# Editing a nanobody against a bacterial four-helix bundle protein

The target was a four-helix bundle protein from bacteria. Its site was a mostly helical face where hydrophobic side chains lay among lysines and aspartates. All structures and outcomes here are computed predictions, untested by experiment.

Target sequence: MHVNKLEDLIVWQEAKKLLIDVYSLTKKFPADEKYNLVKHIKECARNIPGNIAEGFGRFHYQDSARFYRIARGSLNELKSDIYCSLDLSYIDKADFENISKQVEYVGKLLNGTVRSLNKFNTNH

Starting nanobody: EVQLVESGGGLVQAGGSLRLSCAASGFTNKFSSMYWYRQAPGKEREWVAAISSTGWISYADSVKGRFTISRDNSKNTVYLQMNSLKPEDTAVYYCNVDILGRSNGIAEYWGQGTQVTVSS

A model of the two together, with the target as the first chain:
């Protein structure tokens, strides 16, 4: 039962934790970024658990893997924006290191999920 | 209904300390982040500190080293320990929470505020 629910999927839970911390991170950004960098960062962060949910709901492992790879792409976009945020001095080094650890962890979980699904691709 | 109740404000002399509390009720979502904001007369509301349900903590530069945010998840309460207070810290302090909703949307709630006055 728990394994069969989206809410029990660890990679989805960790992506949701990343999403709420991204919202916290952007609170210190300048107001003129609200509809620019802040909007893009939030969209990238939301797309990660969204695409994980899409992959989880698919019957075929190849469909699932495709959505998990899309989630990984959104994670890389988020990573790029976090580097930009540091370079623009919107966040300090401590904020950067903390959010980057979360990004890394979600990336490891996504990579592990994709690897698991690829093993099922070698049926017969 | 989500409710946020601030307490602990008051009048204090410069160099003094106050501890603000914000008790939150009406939600059980594990994915939330709680903040303190302040608004001085004639100025825009400004962010002061953040603490998320994951333990993420951040401060505005103007309060680093003087203010400490903490959270008791069992009581859904956030605290702001304010030390070495300065007259420029005088403001209404607001508790704010972001709650991640059903569709990954964020719902935002605000408290009514508590007055902090620092006399020179």
């Amino acid at each position: 039962m728990h394994v069969n629910k989206l809410e029990d999927l660890i990679v989805w839970q960790e992506a949701k934790k990343l999403l709420i911390d991204v919202y916290s991170l952007t609170k210190k950004f300048p107001a003129d970024e609200k509809y620019n960098l802040v909007k893009h960062i939030k969209e990238c962060a939301r797309n990660i658990p969204g695409n994980i949910a899409e992959g989880f709901g698919r019957f075929h492992y190849q469909d699932s893997a495709r959505f998990y790879r899309i989630a990984r792409g959104s994670l890389n976009e988020l990573k790029s924006d976090i580097y930009c945020s540091l370079d623009l001095s919107y966040i300090d080094k401590a904020d950067f290191e903390n959010i980057s650890k979360q990004v890394e962890y979600v990336g490891k979980l996504l990579n592990g999920t994709v690897r698991s699904l690829n093993k099922f691709n070698t049926n017969h | 209904e989500v409710q946020l109740v601030e307490s602990g404000g008051g009048l204090v002399q410069a160099g003094g300390s106050l501890r603000l509390s914000c008790a939150a009720s009406g939600f059980t979502n594990k994915f939330s982040s709680m903040y303190w904001y302040r608004q001085a007369p004639g100025k825009e509301r400004e962010w002061v500190a953040a603490i998320s349900s994951t333990g993420w903590i951040s401060y505005a530069d103007s309060v680093k080293g003087r203010f400490t945010i903490s959270r008791d998840n069992s009581k859904n309460t956030v605290y702001l320990q304010m030390n070495s207070l300065k007259p420029e810290d005088t403001a209404v302090y607001y508790c704010n929470v972001d709650i991640l909703g059903r569709s990954n949307g964020i719902a935002e709630y605000w408290g009514q505020g508590t007055q902090v006055t620092v006399s020179s």

Numbering is sequential along each chain, with no antibody scheme applied, and every edit is in the nanobody.

At the start, nanobody F31, S33 and Y35 lay along the helix bearing target K16, K17, I20, S24 and K27. CDR2 gathered around target D21, while CDR3 reached target L19, Y23, K27 and P49. Framework W47 rested against target K27 and K28.

## T54G/N104I

T54G/N104I was a poorer predicted binder than the start. In CDR2, glycine gave up threonine's packing on target K17 and its hydrogen bond to target D21. In CDR3, isoleucine kept contact with target P49 and added target R46, but framework K64 lost its salt bridge to target D92. The losses may have outweighed the added packing.

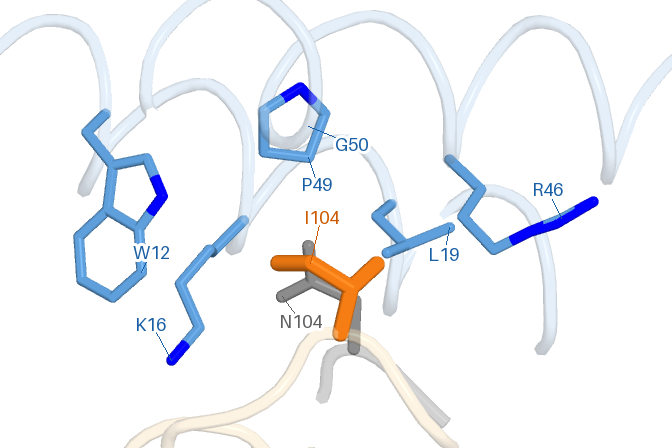
N104I near target R46 and P49, with the old side chain gray, the new one orange and target residues blue. The close-ups each come from a single predicted structure, whose polar contacts are dashed; a bond that most other predictions lack is treated as absent in the text.

## W56R/N104E

W56R/N104E was predicted to be severely damaging. W56 in CDR2 had covered target D21, L25, D95, N98 and I99, and N104 had touched target P49. The variant could not be placed reliably. Putting charges against partly nonpolar surfaces was a plausible cause.

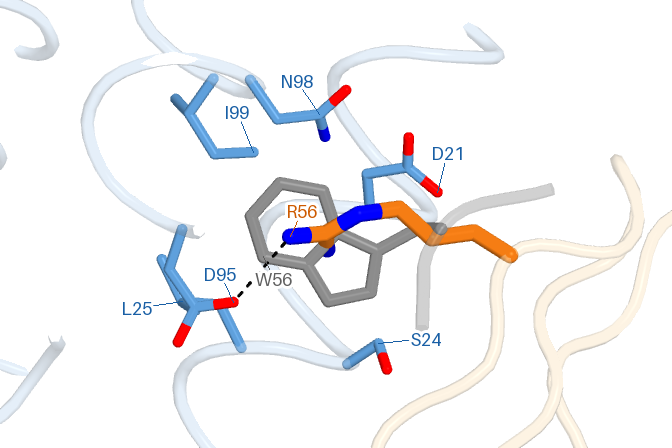
W56R beside target D21, L25, D95, N98 and I99.

## S52Y/T54W

S52Y/T54W was far inferior to the start by the score. Two small CDR2 residues, both hydrogen-bonded to target D21, became aromatic, and no dependable binding geometry emerged. Two large rings so close together may have crowded the aspartate.

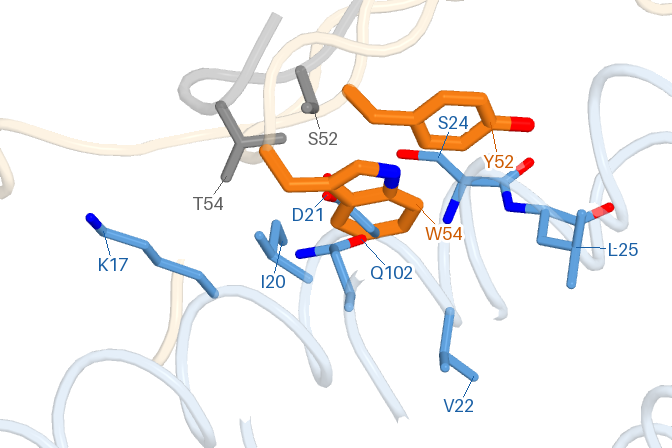
S52Y/T54W laid onto the earlier design's pose, near target K17, D21 and S24.

## F31Y/T54V

F31Y/T54V gave a much poorer predicted binder. It added a hydroxyl to the CDR1 ring lying on target K16 and K17 and removed one that had bonded to target D21. The complex was too uncertain to show which change mattered.

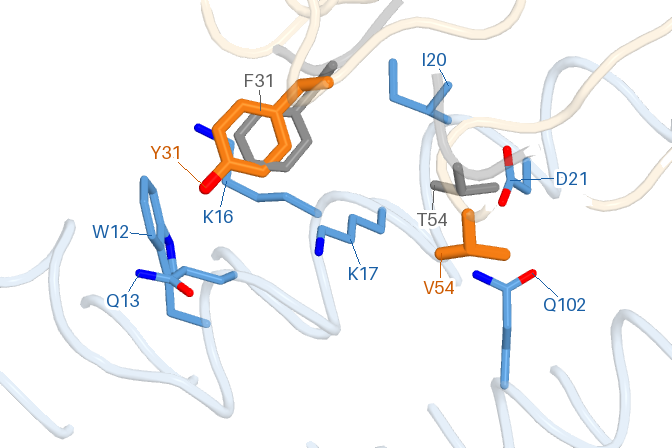
F31Y/T54V with target K16, K17 and D21.

## W56F/N104L

W56F/N104L was predicted to be advantageous and became the working design. The smaller ring kept target D21 and L25 and added target S24, while withdrawing from target D95, N98 and I99. Leucine extended the contact at target P49 to target K16 and R46. Lysine and arginine have hydrocarbon stems that could suit leucine, although neither edit was tested alone.

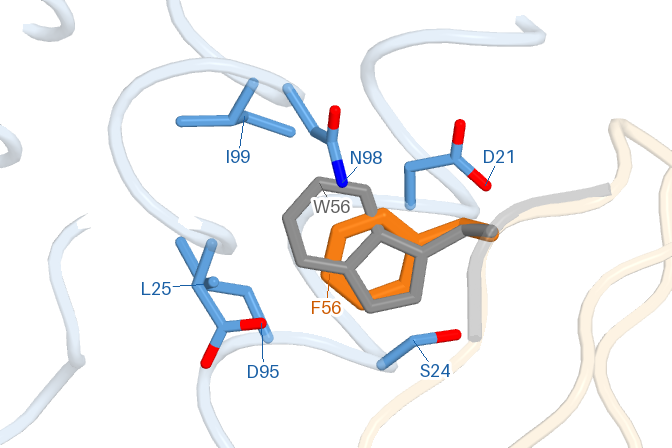
W56F among target D21, S24, L25 and N98.

## I57A/R102E

I57A/R102E was inferior to the working design by the score. I57 in CDR2 had only grazed target D95, as had R102 in CDR3 with target E7, and neither replacement held a contact. Elsewhere, nanobody S33 lost target I20 and S24, and nanobody S53 took over from S52 in bonding to target D21. The cost may therefore have been indirect.

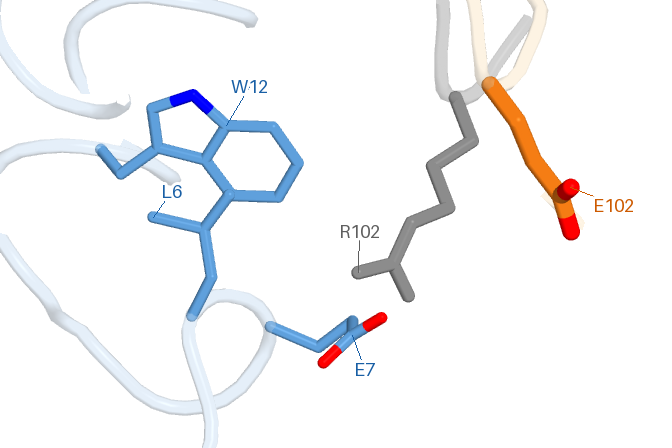
R102E near target L6, E7 and W12.

## F56N/R102L

F56N/R102L was predicted to be highly damaging. A small amide replaced the ring over target D21, S24 and L25, and leucine replaced the peripheral arginine. The resulting placement was unreliable. Together with the W56R variant, this suggested that position 56 needed an aromatic or hydrophobic side chain.

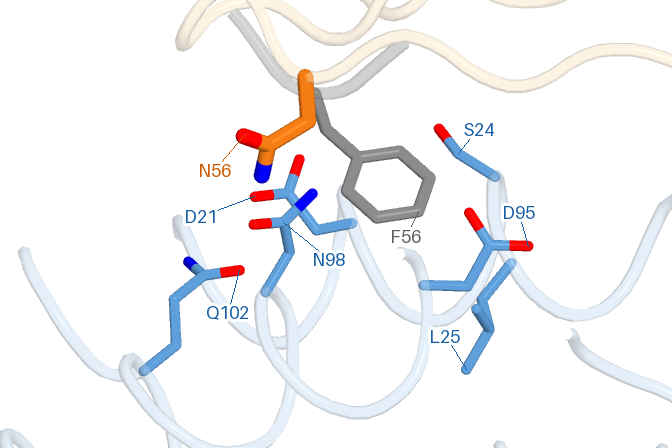
F56N laid onto the earlier design's pose, beside target D21, S24 and L25.

## S33A/A107E

S33A/A107E made a better predicted binder, and both edits joined the working design. In CDR1, alanine stayed against target I20 without serine's hydrogen bond to target S24, and nanobody F31 gained target Q13. E107 in CDR3, like the alanine before it, made no lasting contact. A methyl group may have suited target I20, or the added negative charge may have complemented the lysine-rich face from a distance.

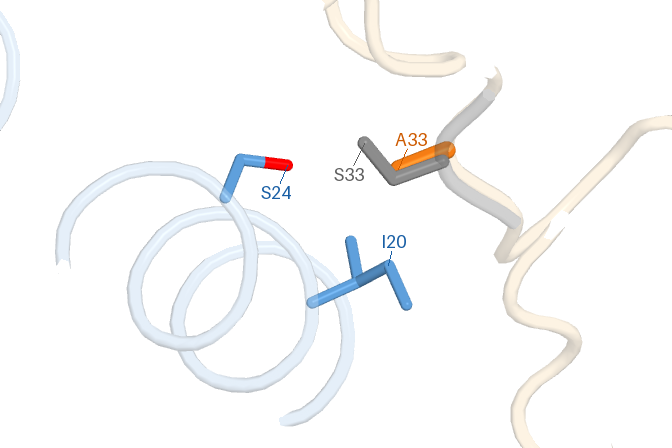
S33A beside target I20 and S24.

## T54Y/D98E

T54Y/D98E was predicted to be tolerated, with about the same score, and was not carried forward. Tyrosine kept target K17 but gave up target D21, while glutamate preserved the CDR3 salt bridge to target K27. The hydrogen bond from position 54 thus appeared dispensable in this setting.

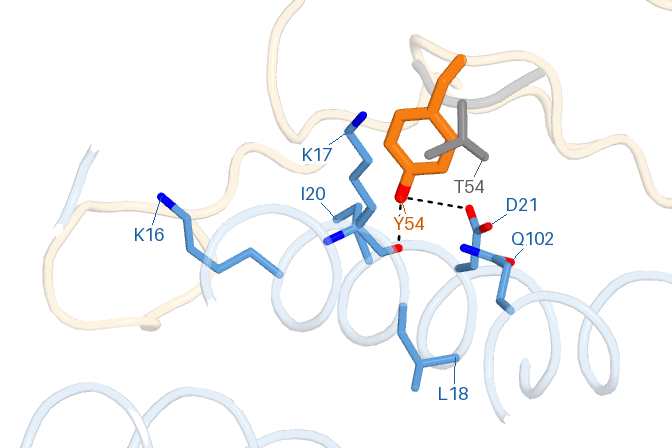
T54Y near target K17 and D21.

## F31H/A33Y

F31H/A33Y was far inferior by the score. F31 had covered target Q13, K16 and K17, and A33 had sat against target I20. No trustworthy arrangement was found for the variant. A more polar ring at 31 or crowding at 33 could have been responsible.

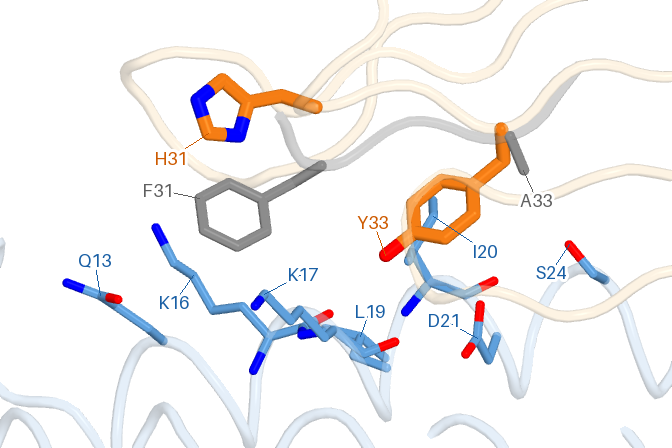
F31H/A33Y laid onto the earlier design's pose, with target Q13, K16, K17 and I20.

## S32G/Y35S

S32G/Y35S, both in CDR1, was a much poorer predicted binder. Position 32 only brushed target I20 before and after. Serine at 35 lost tyrosine's hydrogen bond and packing at target S24 and scarcely reached target K27. Nanobody A33, F56 and S58 also lost contacts, suggesting that the tyrosine helped seat its neighbours, though glycine's flexibility may have contributed.

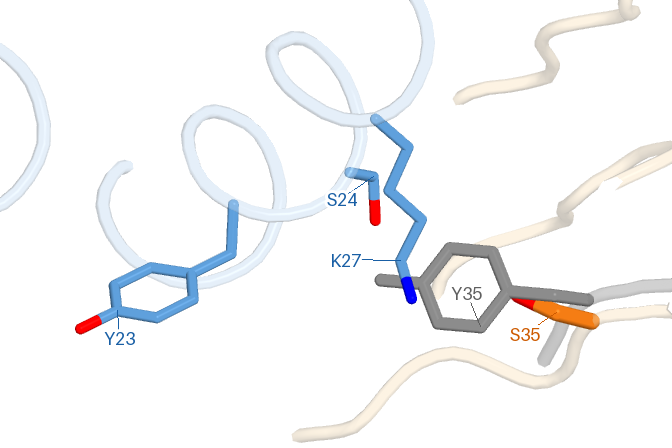
Y35S facing target Y23, S24 and K27.

## F31M/S53T

F31M/S53T was predicted to be strongly damaging. Methionine kept the ring's partners and added target I20. In CDR2, threonine turned a faint touch on target I20 into packing on target K17, I20 and D21, with hydrogen bonds to the aspartate. However, nanobody A33 lost target I20, and target K27 lost both a hydrogen bond from framework Y37 and packing from framework W47. The local gains may have come at the expense of overall seating.

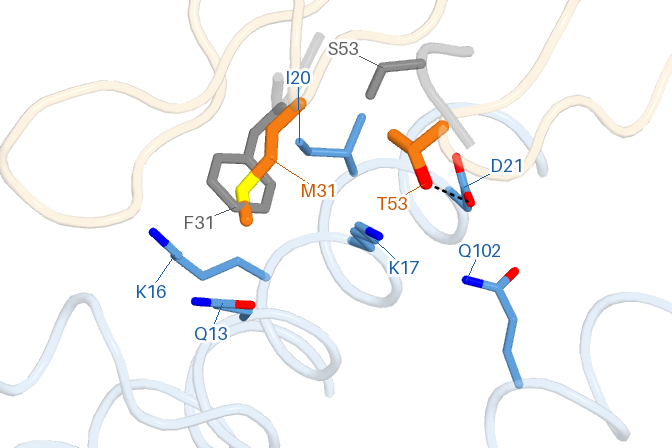
F31M/S53T against target K16, K17, I20 and D21.

## S52M/L100V

S52M/L100V was about level by the score, leaving the working design unchanged. Methionine traded serine's hydrogen bond to target D21 for packing on target D21 and S24. In CDR3, valine kept target K16 and exchanged target L19 for I20. Nanobody A33 and T54 lost contacts, but new hydrogen bonds from nanobody S53 to target K17 and D21 may have compensated.

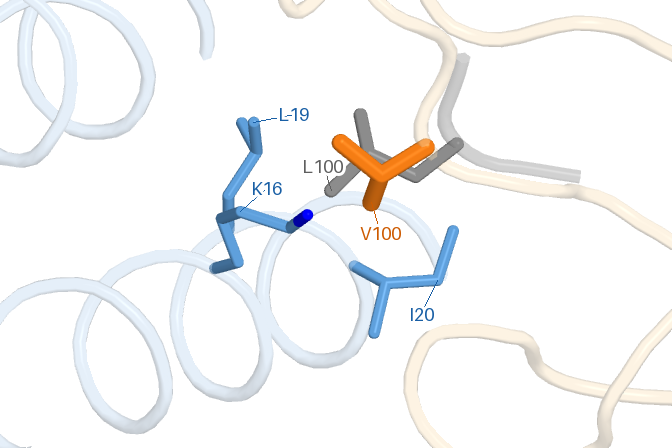
L100V beside target K16, L19 and I20.

## F31L/A50D

F31L/A50D yielded a far poorer predicted binder. Leucine held target K16 and K17 but lost target Q13. Position 50 in CDR2 went from skimming target S24 to skimming target K28, without forming a salt bridge. Framework Y37 and W47 again lost their contacts with target K27. Either the missing ring or an unpaired charge could have unsettled the interface.

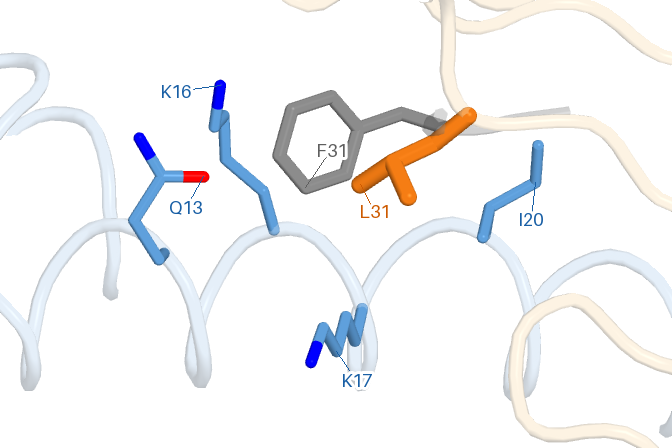
F31L with target Q13, K16 and K17.

## T54W/L104A

T54W/L104A was predicted to be very damaging. Tryptophan retained threonine's contacts and added target I20. Alanine gave up leucine's packing on target K16, R46 and P49, leaving only glancing contact with target L19 and R46. Nanobody A33 also lost target I20, and nanobody F56 lost target L25. Shortening L104 was a likely cost, but tryptophan may also have displaced its neighbours.

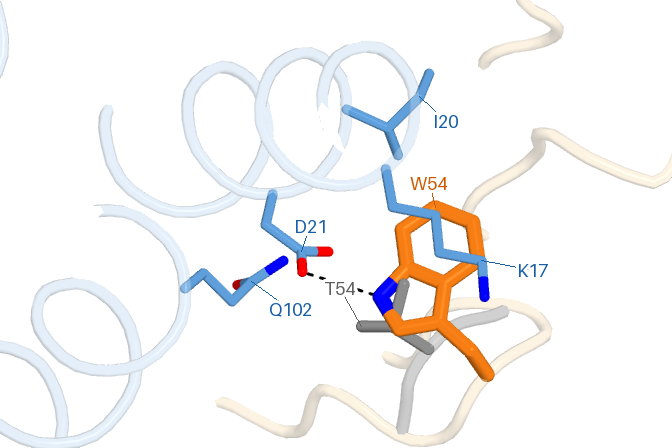
T54W near target K17, I20 and D21.

## F31D/D98Y

By the score, F31D/D98Y was greatly inferior. It removed both the ring on target Q13, K16 and K17 and the carboxylate paired with target K27. Either loss could have mattered, and the modelled complex was too doubtful to distinguish them.

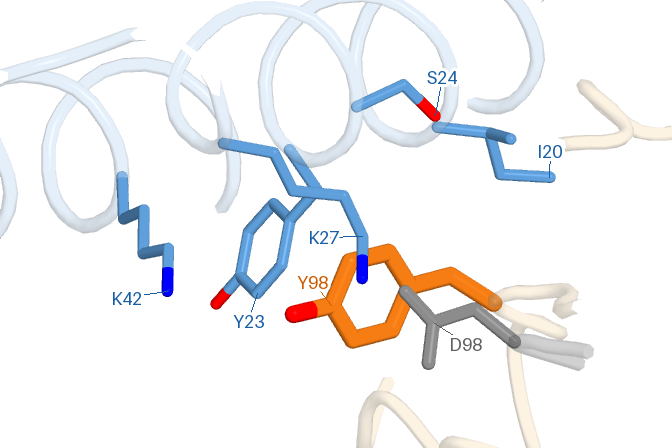
D98Y near target Y23, S24 and K27.

## T54S/S58T

T54S/S58T was superior by the score and was taken into the working design. Serine kept the packing on target K17 and the hydrogen bond to target D21, though it no longer packed against the aspartate. Further along CDR2, threonine kept the hydrogen bond to target K28, packed against that lysine and added a bond to target D95. These additions offered a plausible explanation, but the edits were not separated.

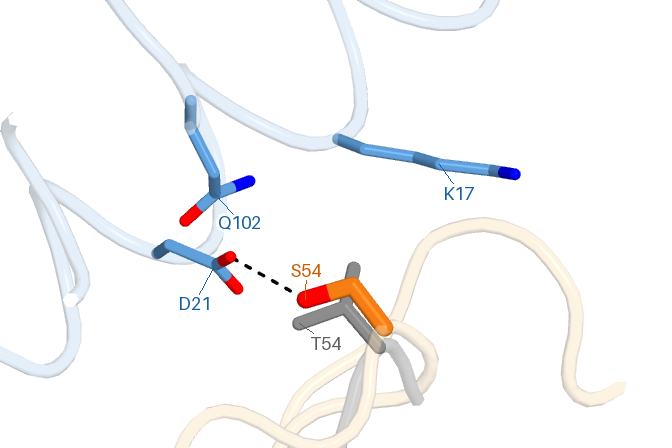
T54S beside target K17, D21 and Q102.

## The final design: S33A/T54S/W56F/S58T/N104L/A107E

This last working design was the best overall. It was a far better predicted binder than the start, with a confidently modelled interface.

Final nanobody: EVQLVESGGGLVQAGGSLRLSCAASGFTNKFSAMYWYRQAPGKEREWVAAISSSGFITYADSVKGRFTISRDNSKNTVYLQMNSLKPEDTAVYYCNVDILGRSLGIEEYWGQGTQVTVSS

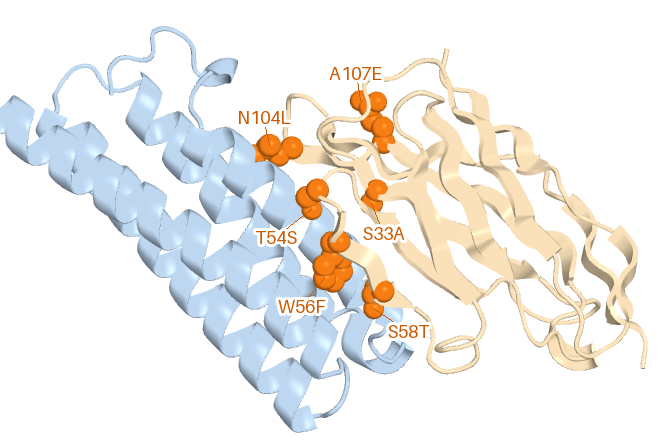
The final complex, with the target pale blue, the nanobody pale orange and side chains that differ from the start as orange spheres.

## What this target wants from a binder

The predictions favored nonpolar packing along the helical face: nanobody F31 on target Q13, K16 and K17, a small A33 on target I20, an aromatic F56 over target L25, and L104 against target K16, R46 and P49. Nanobody L100 and I106 covered target L19 and Y23, respectively.

They also favored keeping target K27 surrounded by nanobody Y35, Y37, W47 and an acidic residue at 98. Small hydroxyl-bearing residues at 52 and 54 suited target D21, although variants with methionine at 52 or tyrosine at 54 were tolerated. Threonine at 58 linked target K28 and D95.

The predictions disfavored every variant that replaced F31, as well as those with a charged or small polar residue at 56, a shortened side chain at 35 or 104, or aromatics at both 52 and 54. Because edits came in pairs, these preferences remain inferences. Extra local contacts did not rescue a variant that also lost its Y37 and W47 contacts with target K27.